User: The target is a DUF19 domain-containing protein from Panagrolaimus sp. JU765, possibly just one domain: MDKYTNYLFAQGPKAMAQICTWINKKNTCEMPFSADCHNVDSYMKIFNTQDFVEADNFFTTEAINVWECGPGYDMTMDNFYCKLTIHNQHDDELKSCETQVLDNFNHDFNCKYANQYVSCVTNVYQKYCGIAAAKFGCNWAEVAMKVDVPQCNNTLPVC

The starting nanobody, numbered sequentially, is: QVKLEESGGGSVQAGGSLRLSCAASGHKLRRSFMGWFRQVPGKEREGVARISRNRGTTWYADSVRDRFTISQDNAKNTVYLQMNSLKLEDTAIYYCTLILGLSFASGSTSTVWGQGTQVTVSS

This is the structural model for those sequences.
Amino acid sequence: MDKYTNYLFAQGPKAMAQICTWINKKNTCEMPFSADCHNVDSYMKIFNTQDFVEADNFFTTEAINVWECGPGYDMTMDNFYCKLTIHNQHDDELKSCETQVLDNFNHDFNCKYANQYVSCVTNVYQKYCGIAAAKFGCNWAEVAMKVDVPQCNNTLPVC
Amino acid sequence: QVKLEESGGGSVQAGGSLRLSCAASGHKLRRSFMGWFRQVPGKEREGVARISRNRGTTWYADSVRDRFTISQDNAKNTVYLQMNSLKLEDTAIYYCTLILGLSFASGSTSTVWGQGTQVTVSS
């Protein structure tokens, strides 16, 4: 779990609302960020880390953060504790979804694997938290696939 | 299947320069990192330099900062490591790496390693 995500879950839903005001304002950052704070060096300094991959990943996932703070906000807040519970107690099942799609893409790239990933995440959320959480998991996983494999956008399922 | 093709290694006198190249094929993910690790026989591998494919951001180990430059040609899926002012301690097997990860994934990465190329710096 990256340091940003750990902060969010440790502080609870109140922190999510605060972080979303920062995300939506674009030019104001609580962690002395300005419009120019979107860079790897600032992340590494603020979180006291040398993990270049984690730092770069934070800024490549901006579309997920924008979705969670915009169209997906109500779903995200409604399912905040479910997401926390799954990450604390069933993270291995989410990681299995992730490793499967990554391994498949590396071996034989096909957009069907993006659909399989969306279904995998949807099923984990439904299993532990029910149908409303399944819809959150589905939409979240679709945003994630749109970031990583935008060439597959036309084949993603309707959530 | 993802494959890496390395070139550019060899022998050089101290103070000299070499340029390594690494081309990736079979890779379709938007997010990836390419770069080099090196290994002196009997020691653990260490990271040398990395570049983010989609953002162009770079990272260098302190031991090579200001002497080595990593760059990329995204049209060719190729990265280059320009190694200047080479020292005896830069002698190692240099491994091209391609690090694939999902943007949302907590700790999920896959590293593809090249076969390695010998760099030898002599006095």

Expert: All structures and binding effects here are computed predictions, not measurements.

User: Does binding survive Phe33Ala, Thr57Ser and Ala105Ser intact? Binder Phe33 and Thr57 both contact target Phe52 and Asp56, while Ala105 grazes target Glu98.

Expert: No, it is predicted to weaken, and no reliable pose emerges. Smaller side chains may leave target Phe52 poorly covered. The start remains the baseline.

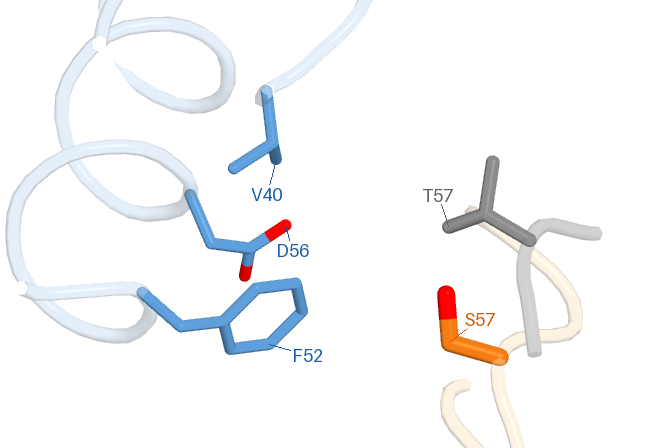
Thr57Ser near target Val40, Phe52 and Asp56, with old side chains gray, new ones orange and target residues blue. Dashes in these pictures mark polar contacts in a single prediction; the text counts only contacts that most of the models share.

User: Do Phe33Lys, Ser106Val and Ser110Gly make this a weaker binder? Besides Phe33's packing, Ser106 brushes target Lys95, and Ser110 hydrogen-bonds to target Asn106.

Expert: Yes, weaker in the prediction, again without a dependable pose. Both variants so far remove Phe33, suggesting that its ring matters, though neither isolates it.

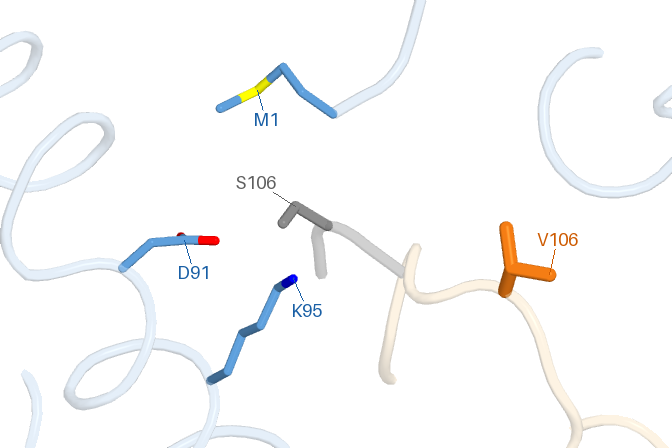
Ser106Val, overlaid on the earlier pose, near target Asp91 and Lys95.

User: State how Arg55Phe and Ser103Lys alter the interaction. Binder Arg55 forms a salt bridge with target Asp56, and Ser103 hydrogen-bonds to target Asp148.

Expert: The predicted interaction is diminished, and the placement is uncertain. Losing the salt bridge or crowding position 103 could be responsible.

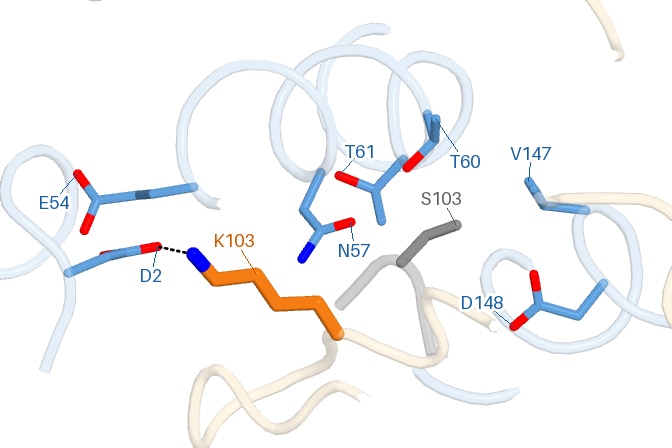
Ser103Lys near target Asn57, Thr61 and Asp148.

User: Do Gly101Arg, Ser103Ala, Phe104Tyr and Ser110Leu reduce affinity? Gly101 grazes target Leu102, Phe104 lies against target Tyr117 and Trp140, and the serines bond to target Asp148 and Asn106.

Expert: No, predicted affinity increases, making this the baseline. Arg101 hydrogen-bonds to target Asn57, Ala103 keeps a backbone bond to target Asp148, and Tyr104 shifts to target Thr61 and Ile64. Leu110 covers target Leu102 and Asn106, plausibly adding hydrophobic burial. Binder Arg31 also gains a salt bridge to target Asp148.

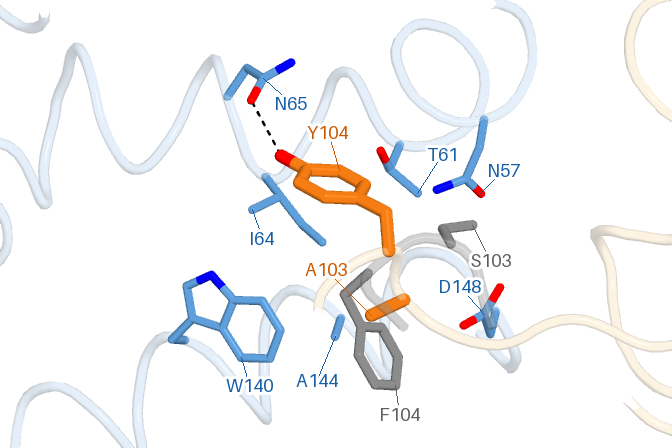
Phe104Tyr and Ser103Ala near target Thr61, Ile64 and Asp148.

User: Would Arg30Lys with Arg31Gly be considered affinity-maturing? Arg30 bonds to the backbone of target Val147 and Asp148, and Arg31 to target Asn57, Thr60 and Asp148.

Expert: No, the pair erodes predicted affinity. Lys30 retains the backbone bond to target Asp148 but loses Val147, and Gly31 hardly reaches the target. Arginine's ability to donate several hydrogen bonds is probably missed.

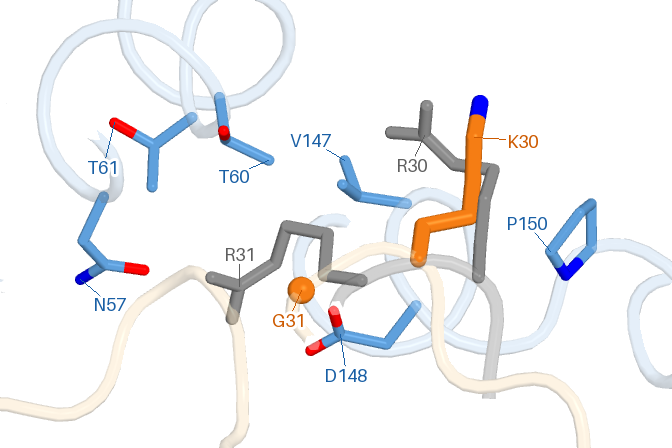
Arg30Lys and Arg31Gly near target Asn57, Val147 and Asp148.

User: After Arg101Gly and Tyr104Phe, which give up the bond to target Asn57 and the tyrosine against target Ile64, does the nanobody bind more or less avidly?

Expert: Apparently neither, as modelled, so the baseline stays. Phe104 returns to target Tyr117 and Trp140, and Gly101 contributes little contact. Since undoing both costs little, Ala103, Leu110 or the two together likely supplied the earlier gain.

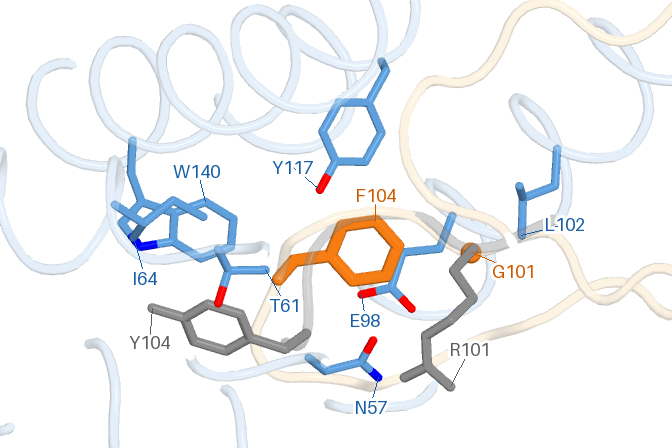
Tyr104Phe and Arg101Gly near target Asn57, Tyr117 and Trp140.

User: Does binding survive Leu29Ile, Arg101His and Gly107Ser intact? Leu29 rests on target Phe105, Arg101 bonds to target Asn57, and Gly107 skims target Glu98.

Expert: No, modelled binding weakens. Ile29 still meets target Phe105, Ser107 grazes target Lys95, and His101 touches target Asn57 without bonding. That lost bond is an incomplete explanation, since the Gly101 variant manages without it.

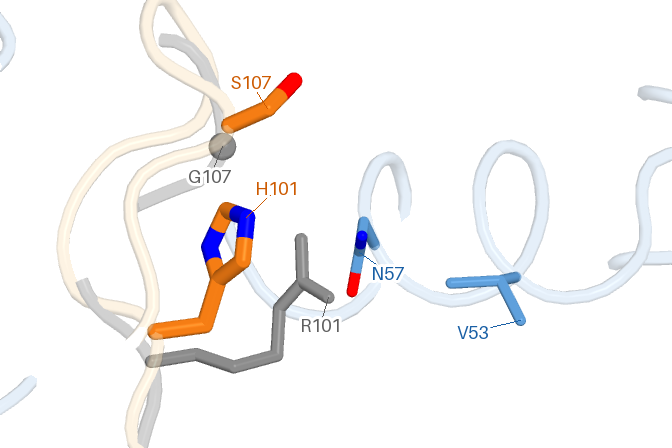
Arg101His, from the variant with Gly107Ser, near target Val53 and Asn57.

User: Do Arg50Pro and Gly107Asn make it a weaker binder? The old residues only brush target Phe52 and Glu98, respectively.

Expert: Yes, it is predicted to be weaker. Pro50 packs against target Phe52 and Asn107 grazes target Glu54, which doesn't explain the loss. Introducing proline or removing glycine may strain the binder's backbone.

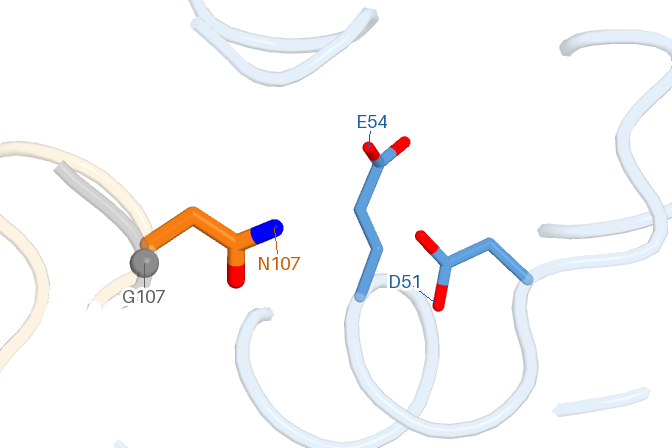
Gly107Asn near target Asp51 and Glu54.

User: State how Leu100Met and Ser108Val alter the interaction. Leu100 touches target Asn106, and Ser108 hydrogen-bonds to target Glu98.

Expert: The computed interaction is enhanced, and this becomes the baseline. Met100 reaches target Leu102 as well as Asn106, while Val108 lies against target Lys95 and Glu98. Broader nonpolar contact along this helix seems to outweigh the lost hydrogen bonds.

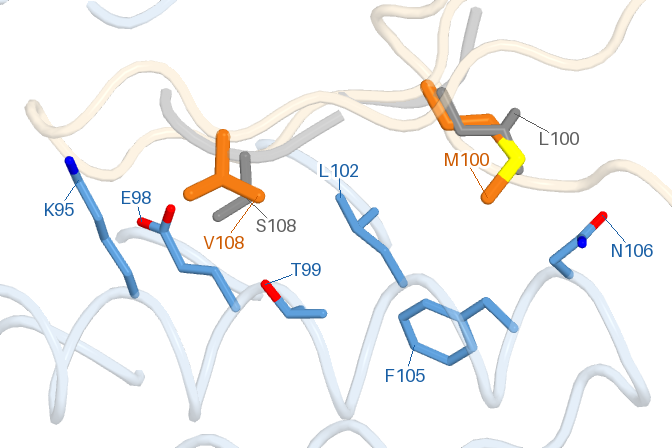
Ser108Val and Leu100Met near target Lys95, Glu98, Leu102 and Asn106.

User: Do Gly26Tyr, Leu102Val and Tyr104Trp reduce affinity? Gly26 skims target Phe105, binder Leu102 nestles among target Val101, Leu102 and Met145, and Tyr104 now bonds to target Asp91.

Expert: No, predicted affinity rises, and all three enter the baseline. Tyr26 hydrogen-bonds to the target backbone from Asn106 to Asp108, Val102 keeps the leucine's partners, and Trp104 spreads across target Tyr4, Asn57, Thr61 and Ile64. Either aromatic could help by engaging additional surface.

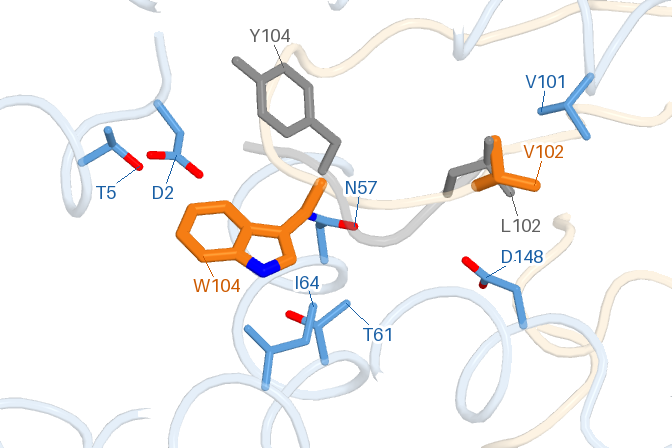
Tyr104Trp and Leu102Val near target Thr61, Ile64 and Val101.

User: Would Arg30Pro, Arg31Ala and Val112Thr be affinity-maturing? The arginines hold target Val147 and Asp148, while Val112 just reaches target Asn106.

Expert: No, they sharply erode predicted affinity. Pro30 rests on target Phe105, and Ala31 and Thr112 make only glancing contact. Proline has no backbone NH to donate and alanine cannot form a salt bridge, which probably releases target Asp148.

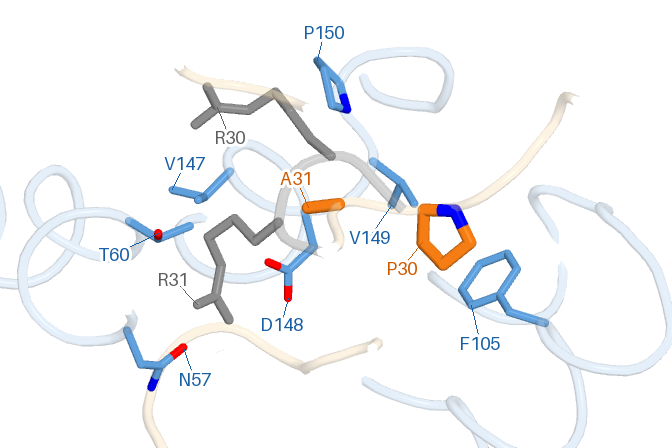
Arg31Ala and Arg30Pro near target Phe105, Val147 and Asp148.

User: After Arg31Phe, Thr57Trp, Arg101His and Val108Tyr, is binding more or less avid? Arg31 pairs with target Asp148 and Arg101 now with target Asp56. Thr57 touches target Phe52, and Val108 target Lys95 and Glu98.

Expert: Much less avid, the prediction suggests. Phe31 packs against target Thr60, Trp57 moves to target Phe59, Tyr108 adds target Thr99, and His101 makes little contact. Both salt bridges disappear, as do Tyr26's bonds, and added bulk apparently cannot compensate.

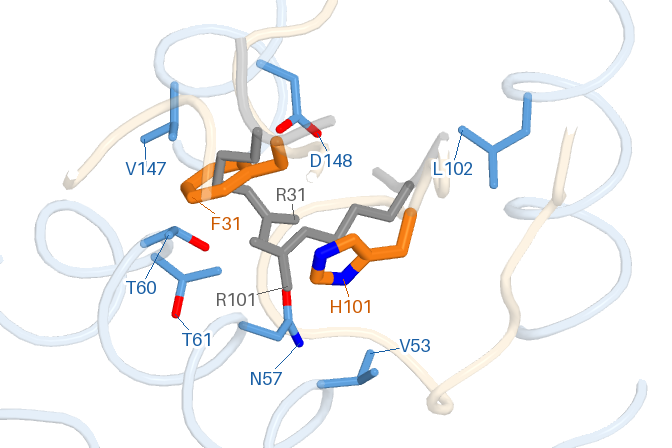
Arg31Phe and Arg101His near target Asn57, Thr60 and Asp148.

User: Does binding survive Phe33Val, Ala103Arg and Ser106Lys intact? Phe33 covers target Phe52, Val53 and Asp56, Ala103 contacts target Trp140 and Asp148, and Ser106 bonds to target Glu98.

Expert: No, predicted binding weakens greatly. Arg103 gains salt bridges to target Asp91 and Glu98 but loses the backbone bond to Asp148. Val33 has no stable contact, and Lys106 grazes the target's N-terminus. The new charge pairs seem a poor trade for those anchors.

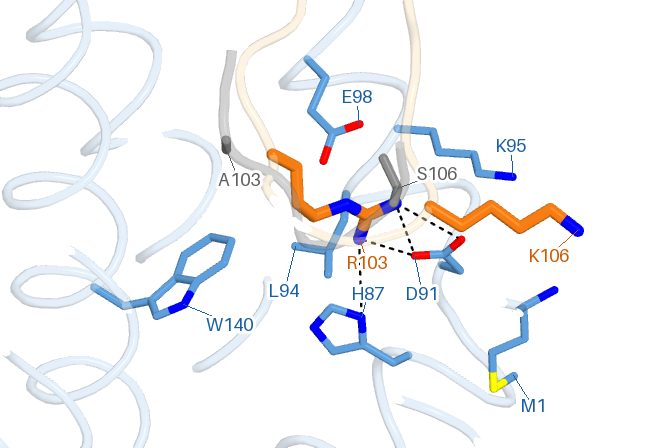
Ala103Arg and Ser106Lys near target Asp91, Glu98 and Trp140.

User: Do Leu29Ile, Phe33Met, Arg101Ile and Ala103Asp make it a weaker binder? The old residues contact target Phe105, Phe52, Asp56 and Asp148, respectively.

Expert: Yes, far weaker as modelled. Ile29 keeps target Phe105, but the other three scarcely engage. Removing a positive charge and adding a negative one probably suits this acidic surface badly, and the Phe33 ring is missing too.

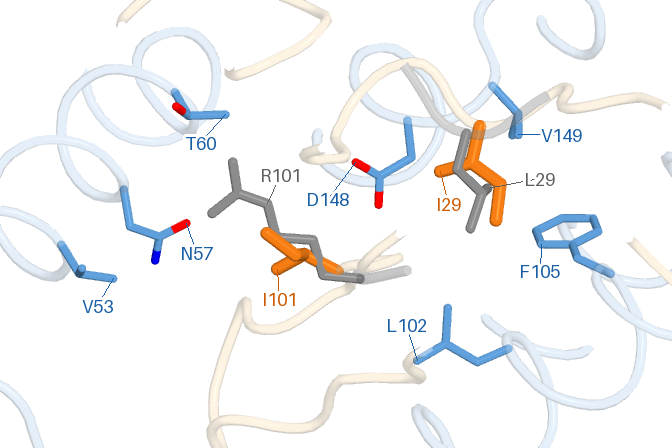
Arg101Ile and Leu29Ile near target Val53, Asn57 and Phe105.

User: State how Thr57Asp, Arg101Lys, Val108Leu and Leu110Ser alter the interaction. The old residues meet target Phe52, Asp56, Lys95 and Leu102, respectively.

Expert: The predicted interaction is greatly diminished, with no trustworthy pose. Binder Asp57 might be repelled by target Asp56, and Ser110 gives up nonpolar surface, but the causes cannot be separated.

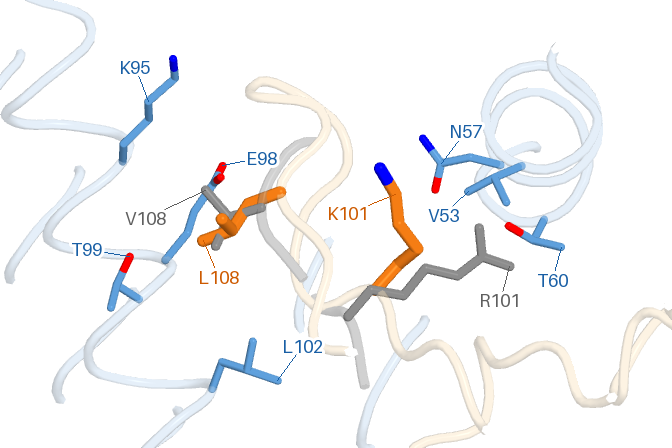
Arg101Lys and Val108Leu near target Val53, Asn57, Lys95 and Glu98.

User: Do Arg31Asn and Val102Leu reduce affinity? Arg31 links target Asn57, Thr60 and Asp148, and Val102 sits against target Val101 and Met145.

Expert: Yes, predicted affinity decreases. Leu102 keeps the valine's contacts and adds target Tyr117. Asn31 still bonds to target Asn57, but loses the Thr60 bond and the Asp148 salt bridge, making it the likelier cause.

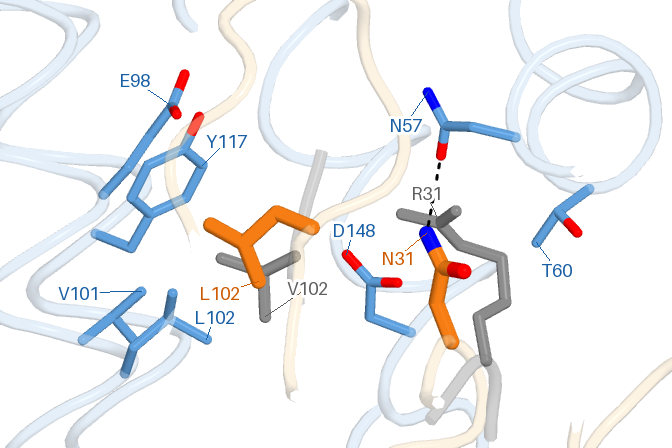
Val102Leu and Arg31Asn near target Asn57, Val101 and Asp148.

User: Would Leu29Lys with Trp59Phe be affinity-maturing? Leu29 leans on target Phe105, and Trp59 on target Phe52.

Expert: No, predicted affinity falls steeply, and the pose is unresolved. A charge beside one target phenylalanine and a smaller ring beside the other could each undermine hydrophobic packing.

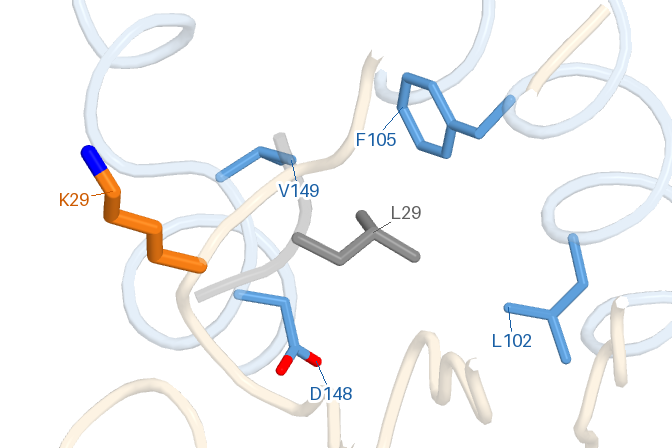
Leu29Lys, overlaid on the earlier pose, near target Leu102 and Phe105.

User: After Arg30Tyr and Met100Trp, is binding more or less avid? Arg30 bonds to the backbone of target Val147 and Asp148, and Met100 contacts target Phe105 and Asn106.

Expert: Far less avid in the prediction. Tyr30 keeps the bond to target Asp148 but loses Val147, while Trp100 retains the methionine's partners. Tyr26 loses its bonds to target His107 and Asp108, perhaps because the larger rings displace the neighboring loop.

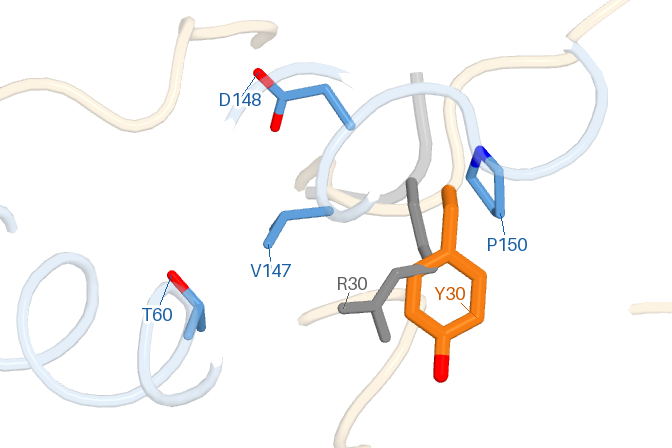
Arg30Tyr near target Val147, Asp148 and Pro150.

User: Which design is best overall, and what does this target want?

Expert: The baseline carrying Gly26Tyr, Leu100Met, Gly101Arg, Leu102Val, Ser103Ala, Phe104Trp, Ser108Val and Ser110Leu is predicted to bind far better than the start, with a confidently modelled interface: QVKLEESGGGSVQAGGSLRLSCAASYHKLRRSFMGWFRQVPGKEREGVARISRNRGTTWYADSVRDRFTISQDNAKNTVYLQMNSLKLEDTAIYYCTLIMRVAWASGVTLTVWGQGTQVTVSS

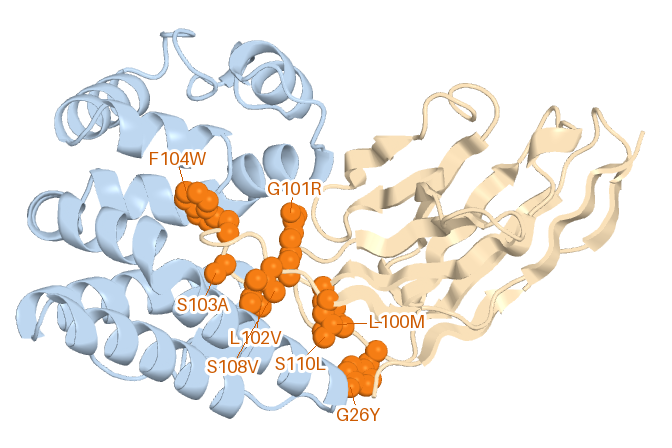
The final complex, with the target pale blue, the binder pale orange and substituted side chains as orange spheres.

The predictions favor arginines at binder positions 30 and 31, gripping target Val147 and Asp148, and a small residue at 103 whose backbone also bonds to Asp148. Arg101 complements target Asp56, although glycine is tolerated in an earlier variant.

They also favor Phe33 and Trp59 over target Phe52, Leu29 against target Phe105, and moderately sized nonpolar side chains at binder positions 100, 102, 108 and 110 along the target helix from Lys95 to Asn106. Tyr26 and Trp104 extend the interface to target Asp108 and Ile64.

The changes to avoid, as predicted, are replacing Phe33, Arg30 or Arg31, putting charge at 29 or 103, and adding bulky rings at 100 or 108. Because every variant combines substitutions, these preferences for individual positions remain inferences.